Reading a nanobody interface with a DUF6966 protein

The target is a DUF6966 domain-containing protein from an unclassified Arthrobacter: MEILSPAAEVSALNIQQPVEEIRDEILSAAAAVRAAARLENDEWRSGVAARIEELFAGVTEAGDLRERAADCLGLYGGMGSFSDVGTELMSDAVSKLRVPLVRARAFEAE

The starting binder is a nanobody, numbered sequentially rather than by an antibody scheme: DVQLVESGGGLVQPGGSLRLSCAASESDFSSNWWAWYRQGPGEQRELVAVITTSGEAHYADSVKGRFTISRDNAKNMVYLLMSNLRPEDTAVYYCNRLLGSPWGQGTQVTVSS

Predicted starting complex, target first:
Amino acid sequence: MEILSPAAEVSALNIQQPVEEIRDEILSAAAAVRAAARLENDEWRSGVAARIEELFAGVTEAGDLRERAADCLGLYGGMGSFSDVGTELMSDAVSKLRVPLVRARAFEAE
Amino acid sequence: DVQLVESGGGLVQPGGSLRLSCAASESDFSSNWWAWYRQGPGEQRELVAVITTSGEAHYADSVKGRFTISRDNAKNMVYLLMSNLRPEDTAVYYCNRLLGSPWGQGTQVTVSS
Repeated sequence: MEILSPAAEVSALNIQQPVEEIRDEILSAAAAVRAAARLENDEWRSGVAARIEELFAGVTEAGDLRERAADCLGLYGGMGSFSDVGTELMSDAVSKLRVPLVRARAFEAE
Repeated sequence: DVQLVESGGGLVQPGGSLRLSCAASESDFSSNWWAWYRQGPGEQRELVAVITTSGEAHYADSVKGRFTISRDNAKNMVYLLMSNLRPEDTAVYYCNRLLGSPWGQGTQVTVSS
């Protein structure tokens, strides 16, 4: 039996939703890093997060999603000052941002 | 490539030094964070160093203590002083705004043992 919620039915009809869904996850996770950084007066991470938000705003193409995510993941590949030990809130937010970035870099259309 | 011009690369022996320069075109240079990236053969481009608007510098762990990024807002220039170079530093080096586009031609650095 196939009973879908109204949201699930709308999702099934929108082919472009996967790119925008991952983009929005990145934006939400970057906003969380920015918020944590502001609470801790961490201008470095706040500035990086703001740049990531700008970078992904309005992305609708798989190629842009992949390329921009690959650039951002450089922050985790040895820029220890970005992923360094801090408060539990900051460490959690930074780690959670990596997840959708990895998915975005690996994204395959259709 | 039309707005960013990297220079100063070359062939150097291990332990040597080089200073890279980046001329950025007419933009809001002083209000941007600037960065150096590098790309080795068959590798993805990687972030090497960042300098903020206030002059605070951040480095990839692989180059920390050996490389120094600096900026000159009056000349719209970004620099990368590279010391104690190693063969693994061999790459094309690019400058850009942090997470910026498009890219210049880059400047080749080759460290030959």

The site is mostly helical, including target E43, W44, G47, V48, R51, L55, D71, C72 and S81, with G78 and M79 in a loop. At the start, binder W33 in CDR1 and V50 and H58 in CDR2 lie against target W44, while framework residues L47 and D61 meet the target loop. In CDR3, L98 and L99 grip target R51 through backbone hydrogen bonds.

All structures here are computed, and every effect comes from comparing predicted interfaces, not from measurement. Each design mutates the best binder so far, called the template, and is compared with it. Mutations always refer to the binder.

Problem 1. Should W33F with L99V be avoided?

Solution. Yes, predicted binding drops sharply. W33 covers target W44 and G47, and L99 rests against target R51, L55, D71 and C72. Both replacements are smaller, but the design has no reliable placement, so neither can be singled out. The template stands.

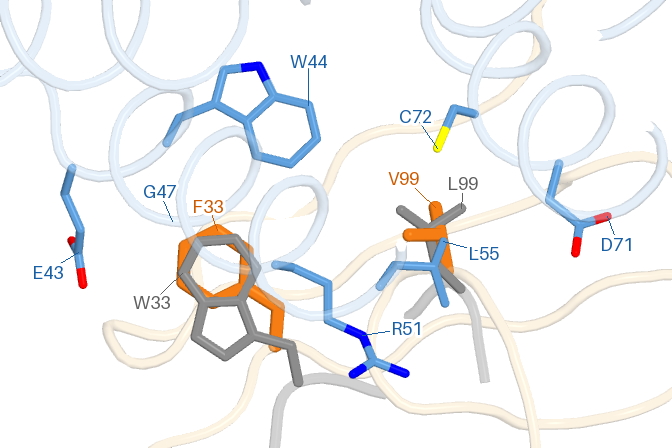
W33F and L99V near target W44, G47, R51 and L55, with old side chains gray, new ones orange and target residues blue. In every panel, a dashed line is a polar contact in that particular model; the text counts only contacts that most of the models share.

Problem 2. Which direction does predicted affinity move with S31T?

Solution. It stays about where it is. Neither serine nor threonine at this CDR1 position makes steady contact with the target, so the added methyl probably has nothing to act on. Serine stays.

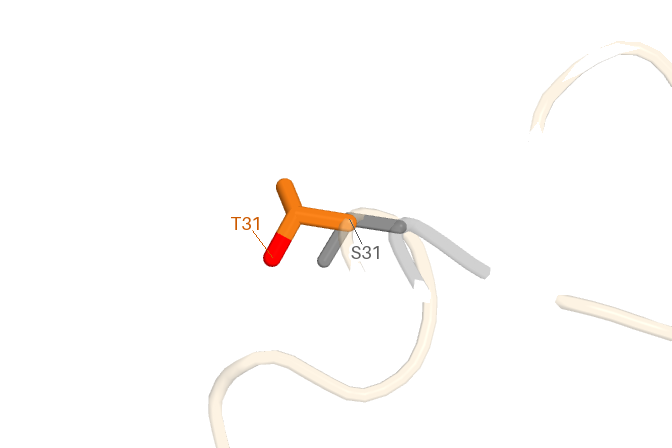
S31T, with no target residue near enough to draw.

Problem 3. Does S31L with T52Q sacrifice binding strength?

Solution. No, predicted strength improves. L31 stays clear of the target, as serine did. In CDR2, T52 has no steady contact, whereas the longer glutamine reaches target W44. That is a plausible source of the gain, though the mutations are not tested separately. Both enter the template.

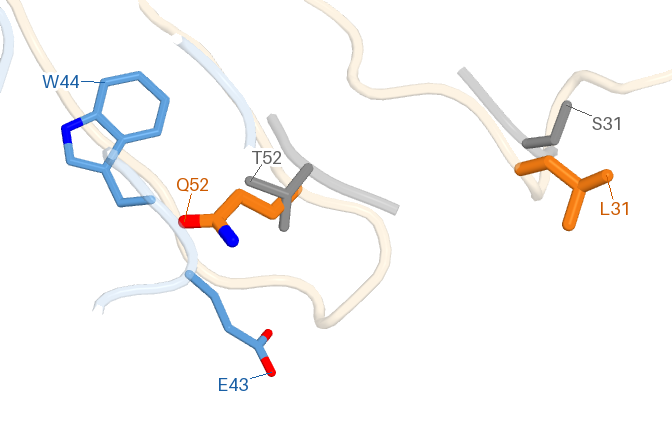
T52Q and S31L, with target E43 and W44.

Problem 4. Is binding enhanced by the L98V and G100D variant?

Solution. No, it is predicted to be greatly diminished, and no dependable pose emerges. In the template, the L98 backbone bonds to target R51 and G100 grazes it. A beta-branched valine and the loss of a flexible glycine could each distort CDR3. Neither is kept.

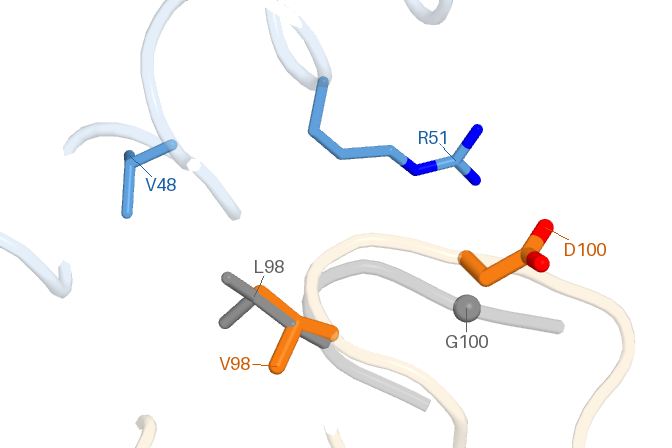
L98V and G100D, with target V48 and R51.

Problem 5. A basic question: what does Q52L with Y59G do to affinity?

Solution. It reduces predicted affinity severely. Leucine lies on target W44 as glutamine did, and position 59 in CDR2 remains at the fringe of the target loop. Binder E56 moves near the like-charged target E43, but binder D61 leaves a similar encounter with target D84. These contacts hardly explain the loss; glycine may loosen the strand supporting CDR2. The template is unchanged.

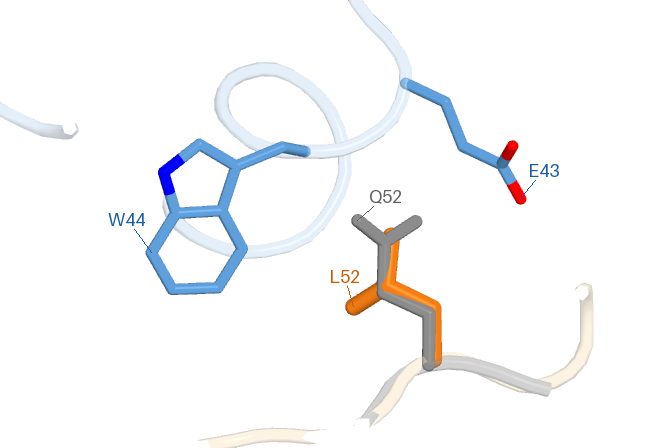
Q52L, with target E43 and W44.

Problem 6. Should L99A with G100S be avoided?

Solution. Yes, modelled binding falls steeply. Alanine still meets target L55, but loses leucine's packing against target R51, D71 and C72 and its backbone bond to R51. S100 gains a hydrogen bond to R51, and binder D61 settles against target G78, yet these apparently cannot compensate for a poorly filled patch. Both mutations are dropped.

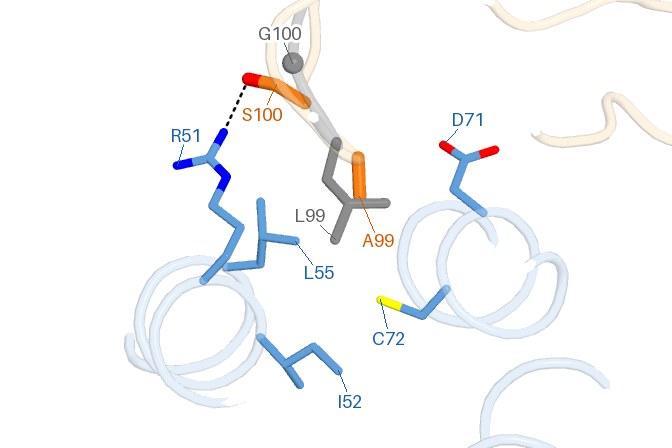
L99A and G100S, with target R51, L55, D71 and C72.

Problem 7. Which way does affinity move with W33F and Q52T?

Solution. Upward, in the prediction. F33 keeps tryptophan's contacts with target W44 and G47 and adds target E43. T52 still meets W44, and now packs against E43 and hydrogen-bonds to it. Binder T53 and S54 also bond to E43, surrounding the carboxylate with well-suited hydroxyl donors.

The starting binder has T52 without these bonds, so the smaller ring may let CDR2 settle closer, although L31 also differs. This result makes L99V the likelier culprit in Problem 1. The template now carries L31, F33 and the restored T52.

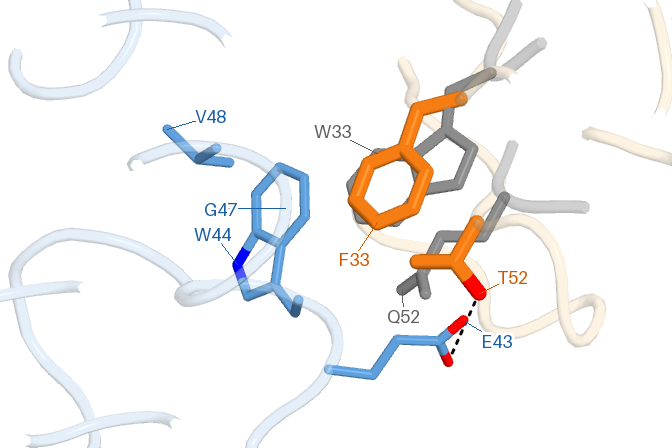
W33F and Q52T, with target E43, W44, G47 and V48.

Problem 8. Does L99Q sacrifice binding strength?

Solution. Yes, much predicted strength is sacrificed, and the binder has no trustworthy pose. This single mutation isolates position 99. Glutamine is near leucine in size, but its polar amide probably suits target L55, C72 and the aliphatic stem of R51 poorly. Leucine stays.

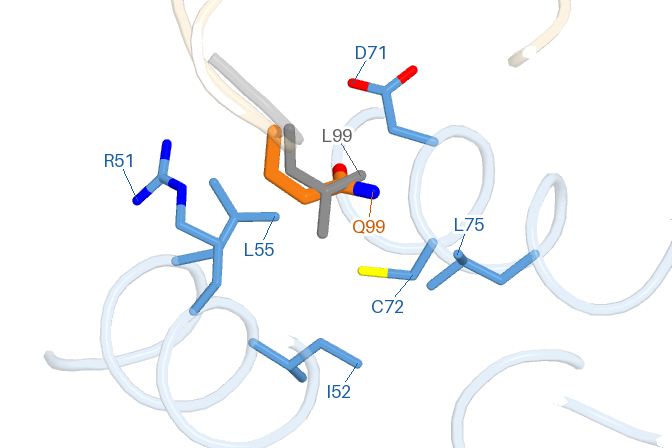
L99Q laid onto the template's pose, with target R51, L55, D71 and C72.

Problem 9. Is binding enhanced by the T52D and L99Y variant?

Solution. No, the model has it much diminished. Tyrosine retains leucine's contacts and adds target I52 and L75, while binder F33 gains target V48. However, D52 only brushes target W44, and the bonds from binder positions 52, 53 and 54 to target E43 all vanish. Repulsion between carboxylates is a likely cause, though tyrosine's bulk may contribute. The design is set aside.

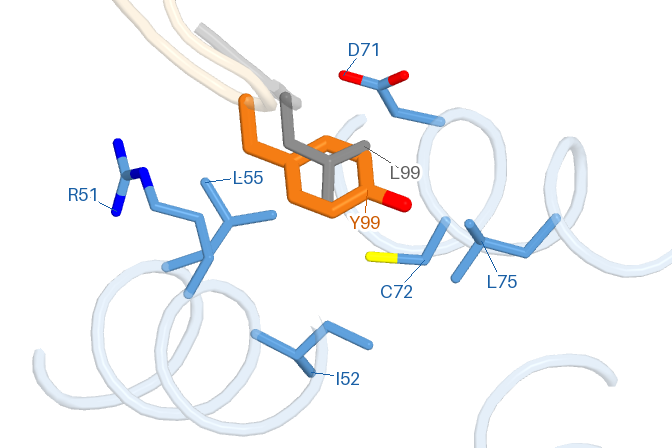
L99Y, with target R51, I52, L55, C72 and L75.

Problem 10. Put simply, what does T52S with L98R do to affinity?

Solution. It cuts predicted affinity heavily, leaving no credible pose. T52 bonds to target E43, and serine keeps its hydroxyl but lacks its methyl for packing. L98 lies on target V48, and arginine would bring positive charge beside that nonpolar residue and target R51. Either could hurt, and neither is retained.

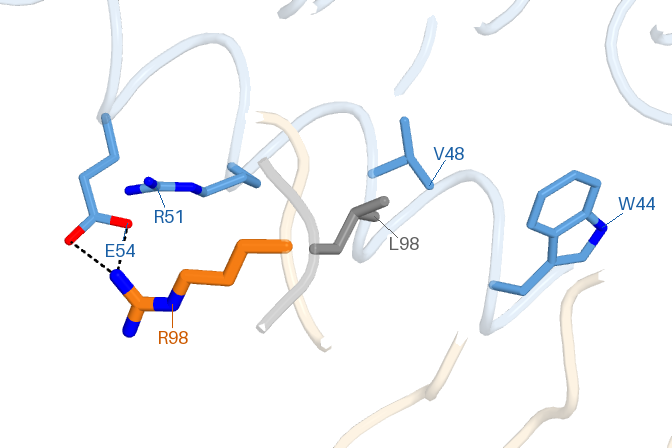
L98R, with target W44, V48, R51 and E54.

Problem 11. Should F33L with H58Y be avoided?

Solution. Yes, expected binding drops far. L33 still meets target W44 and G47, but both it and binder T52 stop packing against target E43. Y58 keeps W44 while losing histidine's packing and hydrogen bond with target S81. Both mutations shed contacts, so the blame cannot be apportioned. The template holds.

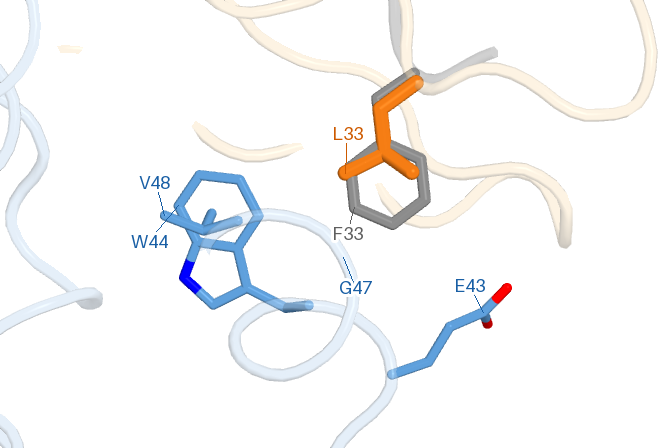
F33L, with target E43, W44, G47 and V48.

Problem 12. Which direction does affinity move with F33K?

Solution. Steeply downward in the prediction, with no convincing pose. Lysine might seem a partner for target E43, but phenylalanine also covers target W44 and G47. A flexible, charged chain probably cannot replace a flat ring on that surface. F33 remains.

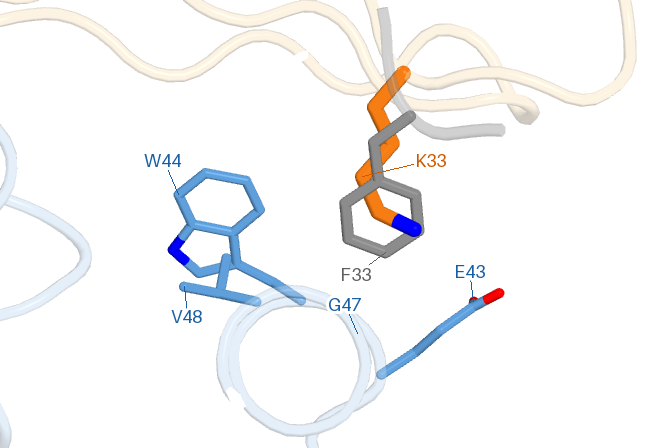
F33K, with target E43, W44, G47 and V48.

Problem 13. Does T52N with Y59M sacrifice binding strength?

Solution. Yes, predicted strength falls. Asparagine only skims target E43, losing threonine's hydrogen bond and its packing on target E43 and W44. The backbone bond from binder S54 to E43 goes too. Methionine, like tyrosine, hardly reaches target G78 and M79, so the visible damage centres on position 52. The pair is not adopted.

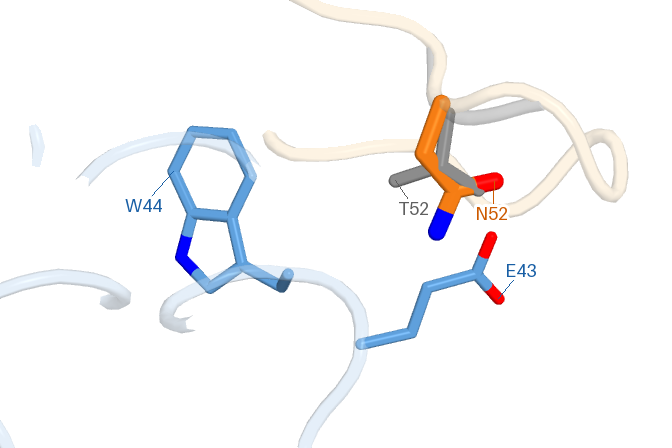
T52N, with target E43 and W44.

Problem 14. Is binding enhanced by the S54H and H58Y variant?

Solution. No, computed binding is diminished. H54 packs against target E43 and bonds to it, but lacks serine's backbone bond, and binder T52 slips off target W44. Y58 again loses target S81, suggesting that the larger ring cannot position its donor as histidine does. The template keeps S54 and H58.

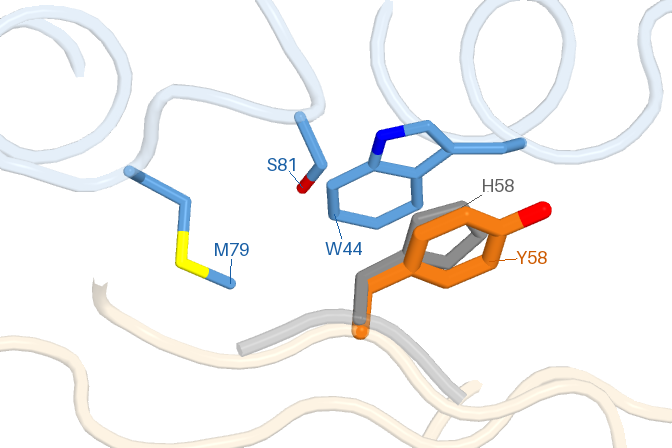
H58Y, with target W44, M79 and S81.

Problem 15. In plain terms, what does Y59M alone do to affinity?

Solution. It raises predicted affinity. Tyrosine grazes target G78 and M79, and methionine only M79, but neighbouring binder H58 gains a hydrogen bond to target W44. The benefit therefore seems indirect, perhaps a small shift of the strand. It also points to T52N as the liability in Problem 13. M59 joins the template.

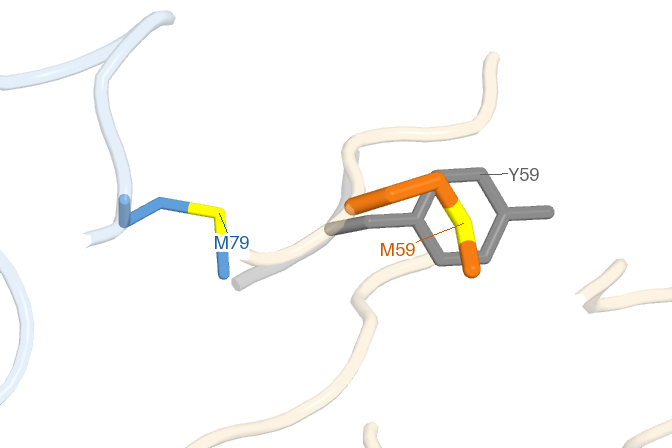
Y59M, with target M79.

Problem 16. Should E56Y with G100A be avoided?

Solution. Yes, predicted binding drops greatly. Replacing E56 in CDR2 removes a negative charge near target E43, which tyrosine scarcely touches, and binder D61 moves away from target D84. A100 grazes target R51 as glycine did. Binder H58 loses its bond to target W44, but the contacts explain little of so large a fall; CDR3 may need glycine's flexibility. Neither mutation survives.

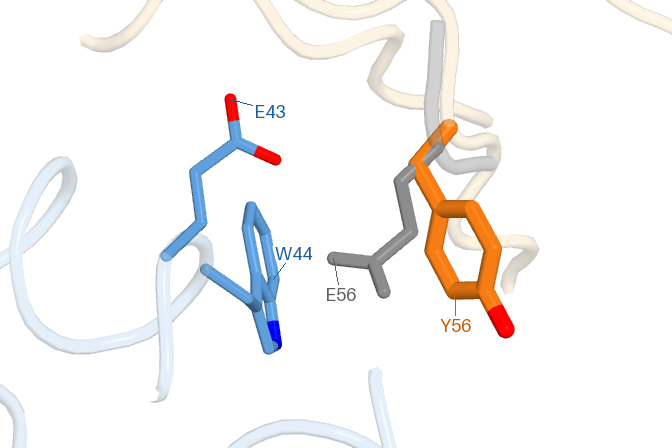
E56Y, with target E43 and W44.

Problem 17. Which way does affinity move with L98Q and G100D?

Solution. Far downward, by prediction. D100 forms a salt bridge with target R51, and Q98 bonds to target W44. Meanwhile, position 98 loses its backbone bond to R51, and binder H58 loses its bonds to target W44 and S81. The new polar pairs seem to come at the expense of the existing fit. The template is retained.

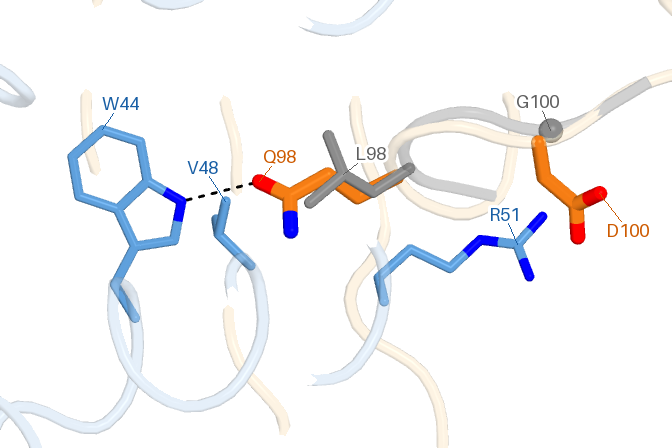
L98Q and G100D, with target W44, V48 and R51.

The best design comes from Problem 15. It carries S31L, W33F and Y59M, and is predicted to bind far better than the start, with a confidently modelled interface: DVQLVESGGGLVQPGGSLRLSCAASESDFSLNFWAWYRQGPGEQRELVAVITTSGEAHMADSVKGRFTISRDNAKNMVYLLMSNLRPEDTAVYYCNRLLGSPWGQGTQVTVSS

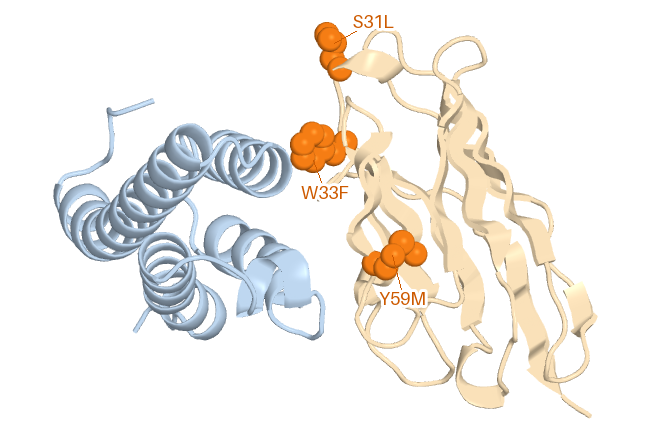
The final complex, with the target pale blue, the binder pale orange and side chains that differ from the start as orange spheres.

For this target, the predictions favor phenylalanine at binder position 33, covering target W44 and G47, and small hydroxyl residues at 52, 53 and 54 around target E43. They favor histidine at 58, bonding to target W44 and S81, with methionine beside it. Binder L47, V50 and D61 also make contacts but are never varied, and L31 has no demonstrated role.

In CDR3, the predictions favor leucines at 98 and 99, whose backbones hold target R51 while L99 fills the patch by target L55 and C72. Glycine is the safest choice at 100, although it is only ever replaced alongside another mutation. The predictions argue against lysine at 33, glutamine at 99, aspartate or asparagine at 52, and trading established packing and backbone bonds for a new polar pair.